# Designing a minibinder for a haloarchaeal GNAT acetyltransferase

The target is a GNAT family acetyltransferase from Halobacteriales, or possibly one domain of it: MTTVRSATPGEYPAVRSILNAAMLTVPSGLLARGSVLVACDDDRILGGLVLVGDSIEAVAVRPGRRGQGLGTALIERAAARRPRLRAGFDPSVRPFYDSLGFDITCDDGRCEGVLDAG

The starting design is a 65-residue minibinder: KKLKKRSFIITLDINADKLDDDEVEDIFIPVGVALSNESGGEVNQTYRKEDGKLVLDVTIIKEVQ

Backbone model:
């Protein structure tokens, strides 16, 4: 059974490692100054999302577990917490954010999305 | 207040070409957790398969007292 919940601080190293596995370099202190969500199957962490204010600063699912709706579940949980979400991303991942209803603007190889949940 | 970075490579001499992505991640992720816990620092790492080996590029960032 897959669930999405807040991470404990003891889980932050696992979240960082998952973000790293998805080829994201994580700035020092990012998780500590944000709100961190995890997607879990029992005790196994499969993905994470870092939210700072209304901005999604990082989101990733283990590369071996992509395509199972975990990224969607993380975003939907974040949207339940904020009236508005913002994200910056590469055009190659635009279809993911399109499918979630973000209003997307792309310029010079960079995209920004806004999801108004309220 | 200062940050100290240490970088190194971990090479695992295993049959990495026979591991699927989930199996590699089950090695990669706990290594990062252990390094973070034992060093007290934050870890950034990447991995690649090279000549049947799993190669981890690791950077540990720690605040200097």

The site on the target centers on a helix bearing Pro13, Ala14, Arg16, Ser17, Ile18, Asn20 and Ala21. Around it lie a loop with Ser28 and Gly29, a strand with Arg44, and a loop running from Arg62 to Arg65. The binder meets this surface with its first helix and second strand.

Structures and outcomes here are all computed, with each effect judged by comparing predicted interfaces rather than by measurement. Each round makes substitutions in the best binder so far, called the reference.

## Round 1: E25Q

Glu25, on the binder's helix, rests against target Arg62 and Pro63 and hydrogen-bonds to the backbone of Gly64. For binding to the target, E25Q is predicted to be inconsequential.

Gln25 touches target Ala21 and Pro63, while binder Asp21 and Asp22 pick up contacts with Pro63 and Arg62. The negative charge at position 25 seems dispensable. The starting design remains the reference.

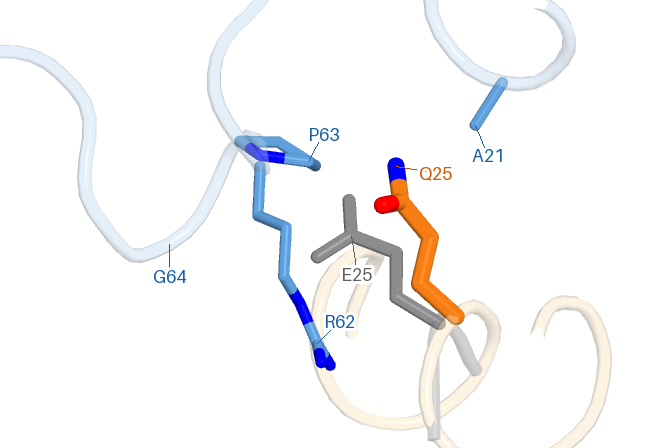
E25Q, with the old side chain in gray, the new one in orange, and target Ala21, Arg62, Pro63 and Gly64 in blue. The close-ups each come from a single predicted structure, whose polar contacts are dashed; a bond that most other predictions lack is treated as absent in the text.

## Round 2: S36M

Farther along the helix, binder Ser36 sits against target Pro13. With S36M, the modeled association is strongly disfavored relative to the reference.

The variant cannot be placed on the target with confidence, so there are no new contacts to read. Methionine may be too long for the space beside the proline. Serine stays.

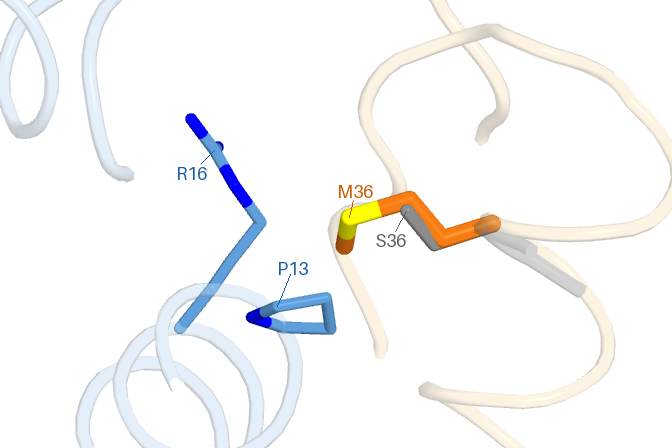
S36M beside target Pro13 and Arg16.

## Round 3: F28Y

The ring of binder Phe28 lies against target Asn20 and Ala21, and F28Y adds a hydroxyl to it. The predicted interaction benefits, and this variant becomes the reference.

Tyr28 contacts target Ser17 and Ala21 and hydrogen-bonds to the Ser17 backbone. Binder Gln45 also gains a hydrogen bond to that serine. These polar links plausibly outweigh the contacts lost elsewhere, including the bond from binder Glu25 to target Gly64.

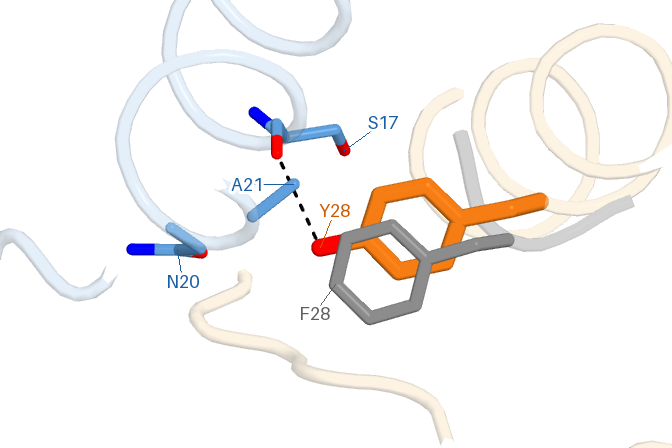
F28Y with target Ser17, Asn20 and Ala21.

## Round 4: Y28N

Y28N puts a small amide in place of the tyrosine that meets target Ser17 and Ala21. In the model, it appears to leave binding about unchanged.

Asn28 gives up the Ala21 contact but still hydrogen-bonds to Ser17, suggesting that a polar link matters more here than a ring. Binder Asp22 also trades a salt bridge with target Arg44 for one with Arg65, which complicates that reading. The reference keeps tyrosine.

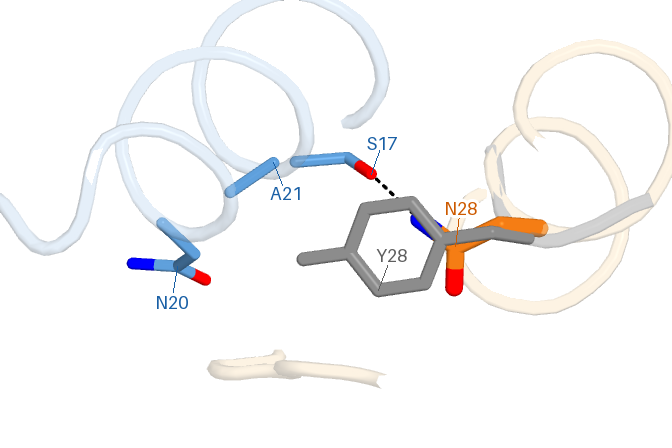
Y28N with target Ser17, Asn20 and Ala21.

## Round 5: E25M/L56I

Binder Glu25 leans on target Arg62 and Pro63, while Leu56, on the binder's third strand, has no consistent target contact. The binder bearing E25M/L56I is predicted to outperform the reference, and both substitutions carry forward.

Met25 keeps the same partners, Ile56 stays off the interface, and binder Asp22 gains a salt bridge to target Arg65. Methionine may suit the proline ring and the arginine's hydrocarbon stem, but neither substitution is tested alone, so the credit cannot be assigned.

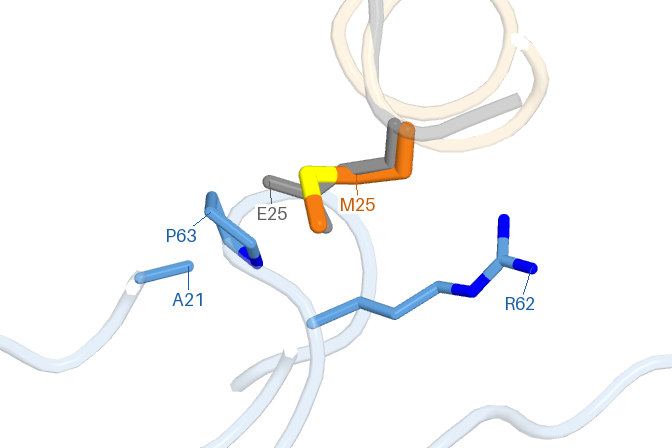
E25M near target Ala21, Arg62 and Pro63.

## Round 6: N44D

On the binder's second strand, Asn44 hydrogen-bonds to target Arg16. The N44D variant is expected to be a stronger binder than the reference, and takes its place.

Asp44 forms a salt bridge with Arg16 and both touches and hydrogen-bonds to target Asn20. Binder Leu3 also comes to rest on target Ser28. The likely advantage is a charge that complements the arginine, added with almost no change in shape.

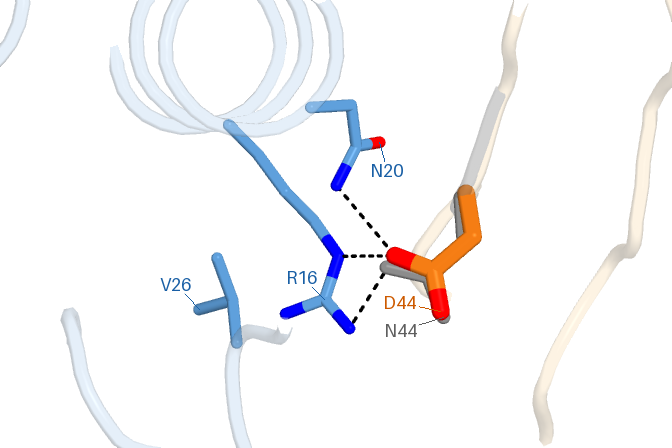
N44D with target Arg16, Asn20 and Val26.

## Round 7: D22E/D26W

Binder Asp22 and Asp26 both form salt bridges with target Arg44 and Arg62, and Asp22 also pairs with Arg65. For binding to the target, D22E/D26W is predicted to be very harmful.

Glu22 holds on to Arg44 and Arg62 but loses Arg65, and Trp26 only grazes Arg44. Replacing an acid with a bulky ring among arginines is a plausible cause, though the longer side chain at 22 may contribute. Neither substitution is kept.

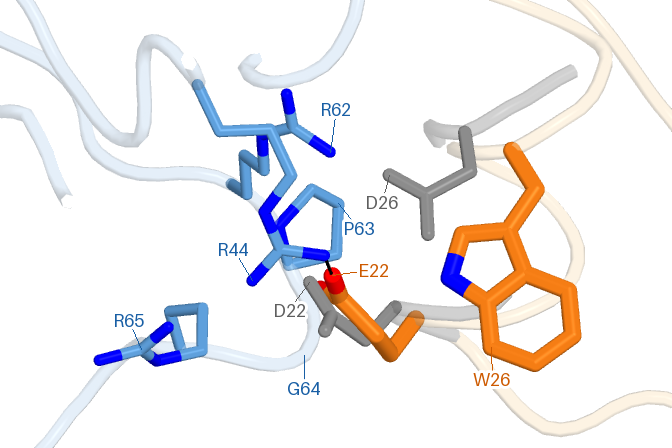
D22E/D26W with target Arg44 and the loop from Arg62 to Arg65.

## Round 8: M25V/V43W

Binder Met25 now contacts target Ala21, Arg62 and Pro63, and binder Val43 hydrogen-bonds through its backbone to target Arg16. With M25V/V43W, the computed association is heavily disfavored relative to the reference, which stands.

Val25 reaches only Arg62. Trp43 keeps the backbone bond and adds contact with target Pro13 and Arg16, so touching more surface is no guarantee of a gain. Lost reach at 25, crowding at 43 or both could be responsible.

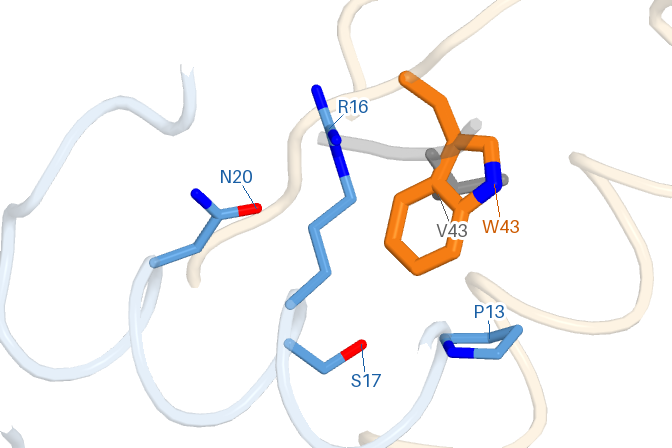
V43W beside target Pro13, Arg16, Ser17 and Asn20.

## Round 9: I29R

Ile29, midway along the binder's helix, nestles against target Ala14 and Ile18. The predicted interaction between the target and the I29R variant suffers badly.

No reliable bound arrangement emerges. A long, positive side chain is probably a poor match for a compact nonpolar patch near the target's own arginines. Isoleucine stays.

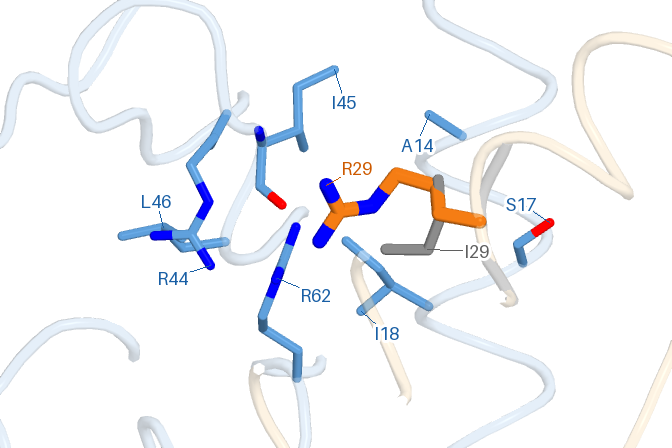
I29R laid onto the earlier design's pose, among target Ala14, Ile18, Arg44 and Arg62.

## Round 10: V43Q

Binder Val43 engages target Arg16 through a backbone hydrogen bond. When modeled, V43Q appears to leave binding essentially unaffected.

Gln43 preserves that bond and adds others to target Ser17 and the Pro13 backbone. Meanwhile, binder Asp44 loses its hydrogen bond to target Asn20, and binder Leu3 leaves target Ser28. Gains and losses may cancel, and the reference retains valine.

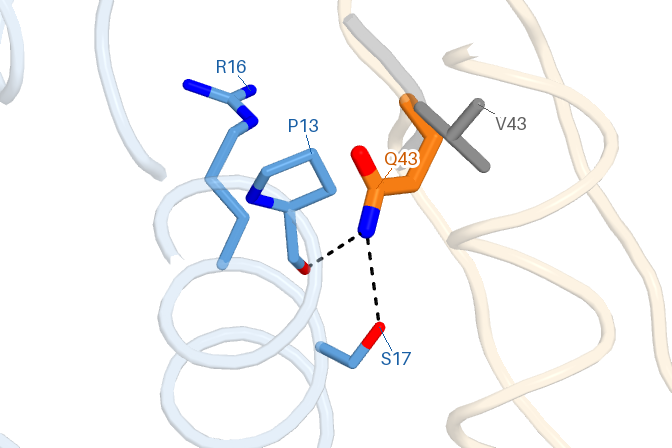
V43Q with target Pro13, Arg16 and Ser17.

## Round 11: K1M/S36A

Lys1, at the binder's N-terminus, makes no lasting target contact, and binder Ser36 touches target Pro13. The binder bearing K1M/S36A is predicted to perform like the reference, so neither substitution is adopted.

Met1 remains uninvolved, and Ala36 still meets Pro13. Together with round 2, this suggests that small size matters at position 36 more than the hydroxyl does.

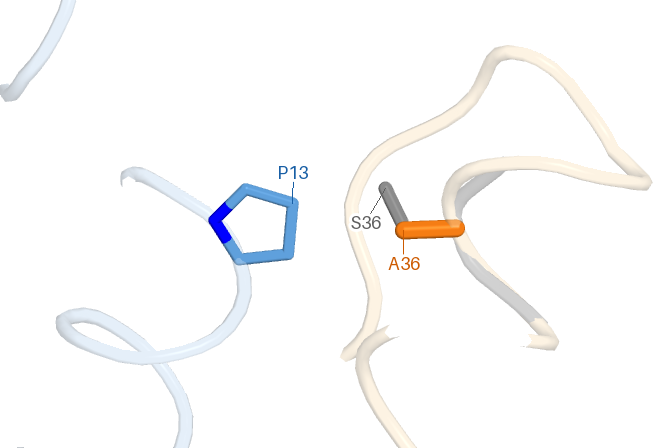
S36A next to target Pro13.

## Round 12: D44E/I61L

Binder Asp44 pairs with target Arg16 and hydrogen-bonds to Asn20, while Ile61, on the binder's third strand, just brushes target Arg16 and Ser28. The D44E/I61L variant is expected to bind more weakly than the reference and is set aside.

Glu44 loses the salt bridge and only skims target Asn20, Thr25 and Val26. Leu61 has no persistent partner. Glutamate's extra carbon may misplace the charge, although an effect from position 61 cannot be excluded.

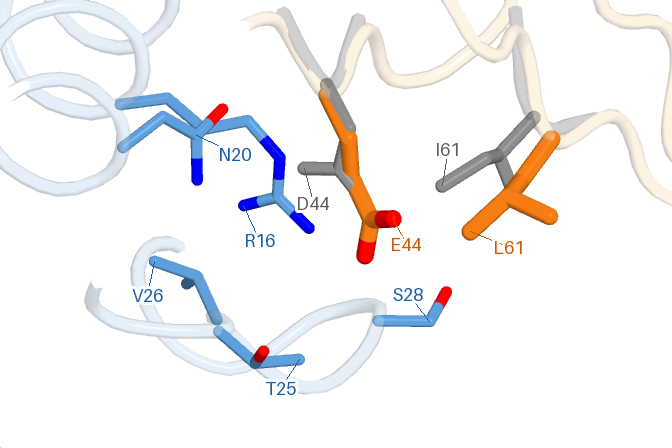
D44E/I61L with target Arg16, Asn20, Thr25, Val26 and Ser28.

## Round 13: D26V

Binder Asp26 forms salt bridges with target Arg44 and Arg62. D26V is predicted to be severely harmful to binding.

The model finds no convincing placement for this variant. Valine cannot pair with either arginine, and since nothing else is changed, the result suggests that Asp26 is an anchor, consistent with round 7. The aspartate stays.

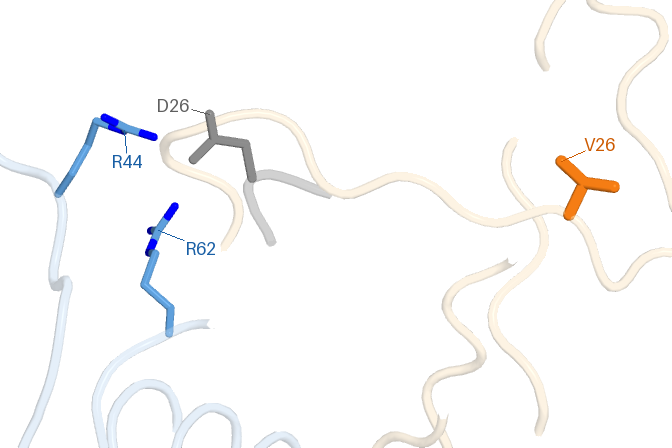
D26V laid onto the earlier design's pose, with target Arg44 and Arg62.

## Round 14: I29F

I29F puts an aromatic ring where binder Ile29 meets target Ala14 and Ile18. The modeled association is far less favorable than for the reference, which is retained.

Phe29 contacts target Ser17, Ile18 and Arg62 but no longer Ala14. Next door, binder Tyr28 loses its Ser17 hydrogen bond and its Ala21 contact. The ring seems to disturb the local fit, so being hydrophobic is probably not enough here.

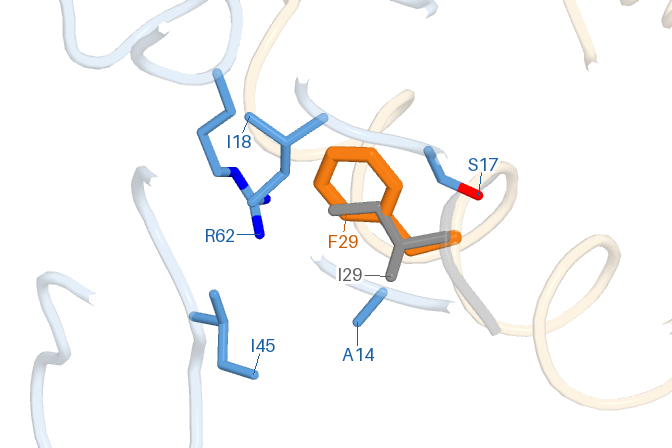
I29F among target Ala14, Ser17, Ile18, Ile45 and Arg62.

## Round 15: D21M

Near the start of the binder's helix, Asp21 touches target Pro63. With D21M, the predicted interaction is largely unaffected.

Met21 spans target Pro63 and Gly64, while binder Asp22 loses its salt bridge to target Arg44. Position 21 appears to accept quite different chemistries. The reference is unchanged.

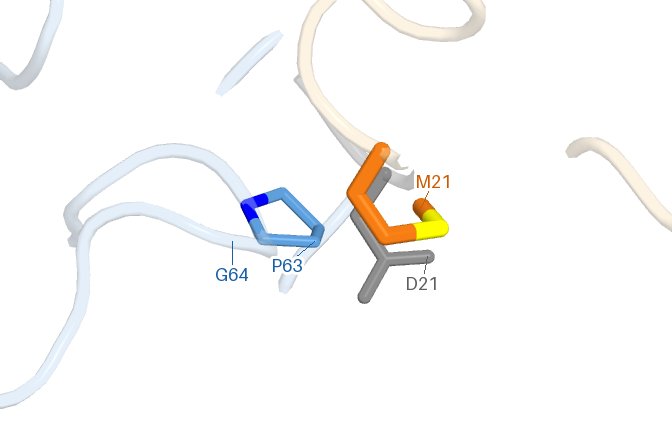
D21M beside target Pro63 and Gly64.

## Round 16: D22N

D22N neutralizes binder Asp22, which forms salt bridges with target Arg44, Arg62 and Arg65. In the model, binding appears to stay about the same.

Asn22 hydrogen-bonds to Arg62 and lies along Arg65, which may be enough to compensate. Hydrogen bonds from binder Tyr28 to target Ser17 and from binder Asp44 to target Asn20 also disappear, so neither looks indispensable. The reference keeps aspartate.

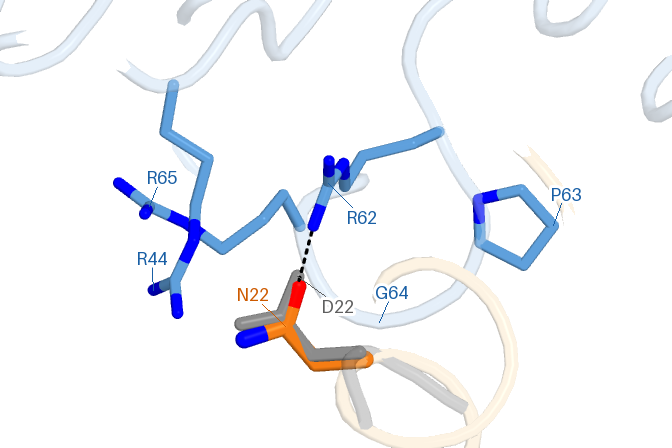
D22N with target Arg44 and the loop from Arg62 to Arg65.

## Round 17: E42N

Glu42, on the binder's second strand, forms a salt bridge with target Arg16 and hydrogen-bonds to Ser28 and the Gly29 backbone. The binder bearing E42N is predicted to underperform the reference.

Asn42 merely rests against Arg16. It probably lacks both the charge to pair with the arginine and the length to reach the loop. Glutamate stays.

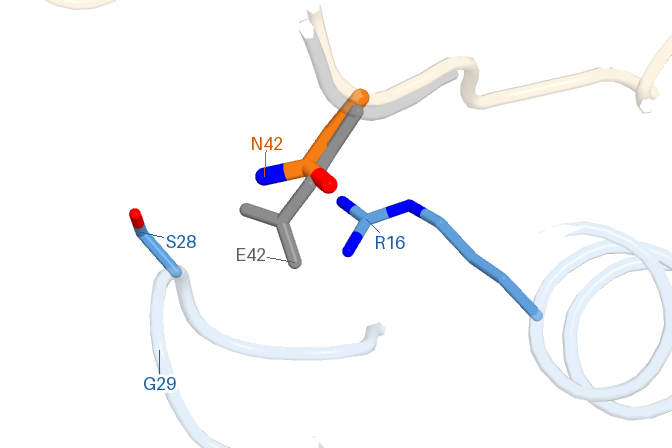
E42N with target Arg16, Ser28 and Gly29.

## Round 18: Y28R

Binder Tyr28 contacts target Ser17 and Ala21 and hydrogen-bonds to the Ser17 backbone. The Y28R variant is expected to be a weaker binder than the reference and is not kept.

Arg28 touches only Ala21. Binder Asp22 also loses target Arg65, and binder Val43 loses its backbone bond to target Arg16. Unlike tyrosine and asparagine, arginine makes no link to Ser17, and its charge may be unwelcome on this arginine-rich surface.

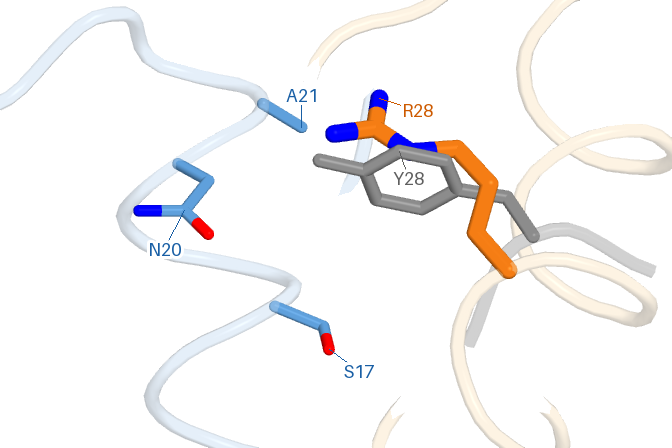
Y28R with target Ser17, Asn20 and Ala21.

## What this target wants from a binder

The best design overall carries E25M/F28Y/N44D/L56I, from rounds 3, 5 and 6. Its interface is modeled with confidence, and it is predicted to bind far better than the starting design.

Final sequence: KKLKKRSFIITLDINADKLDDDEVMDIYIPVGVALSNESGGEVDQTYRKEDGKLVIDVTIIKEVQ

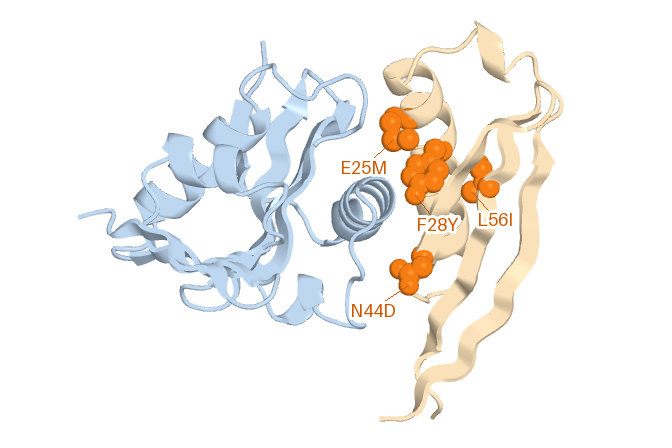
The final complex, with the target in pale blue, the binder in pale orange and the side chains that differ from the start as orange spheres.

The predictions favor well-placed acids on either side of a snug nonpolar center. Binder Asp26 faces target Arg44 and Arg62, while binder Glu42 and Asp44 share target Arg16. Not every acid is equally important: the binder tolerates asparagine at 22 and methionine at 21.

In the center, the models prefer binder Ile29 against target Ala14 and Ile18, with the untested binder Val33 alongside. They favor a small residue, serine or alanine, at binder position 36, and one that can hydrogen-bond to target Ser17, tyrosine or asparagine, at position 28. Methionine fits binder position 25, though its gain is seen only together with L56I.

The predictions argue against arginine or phenylalanine at binder position 29, methionine at 36, arginine at 28, and removing the acid at 26 or 42. The pairs D22E/D26W, M25V/V43W and D44E/I61L also fare poorly in the models, without revealing which member is at fault.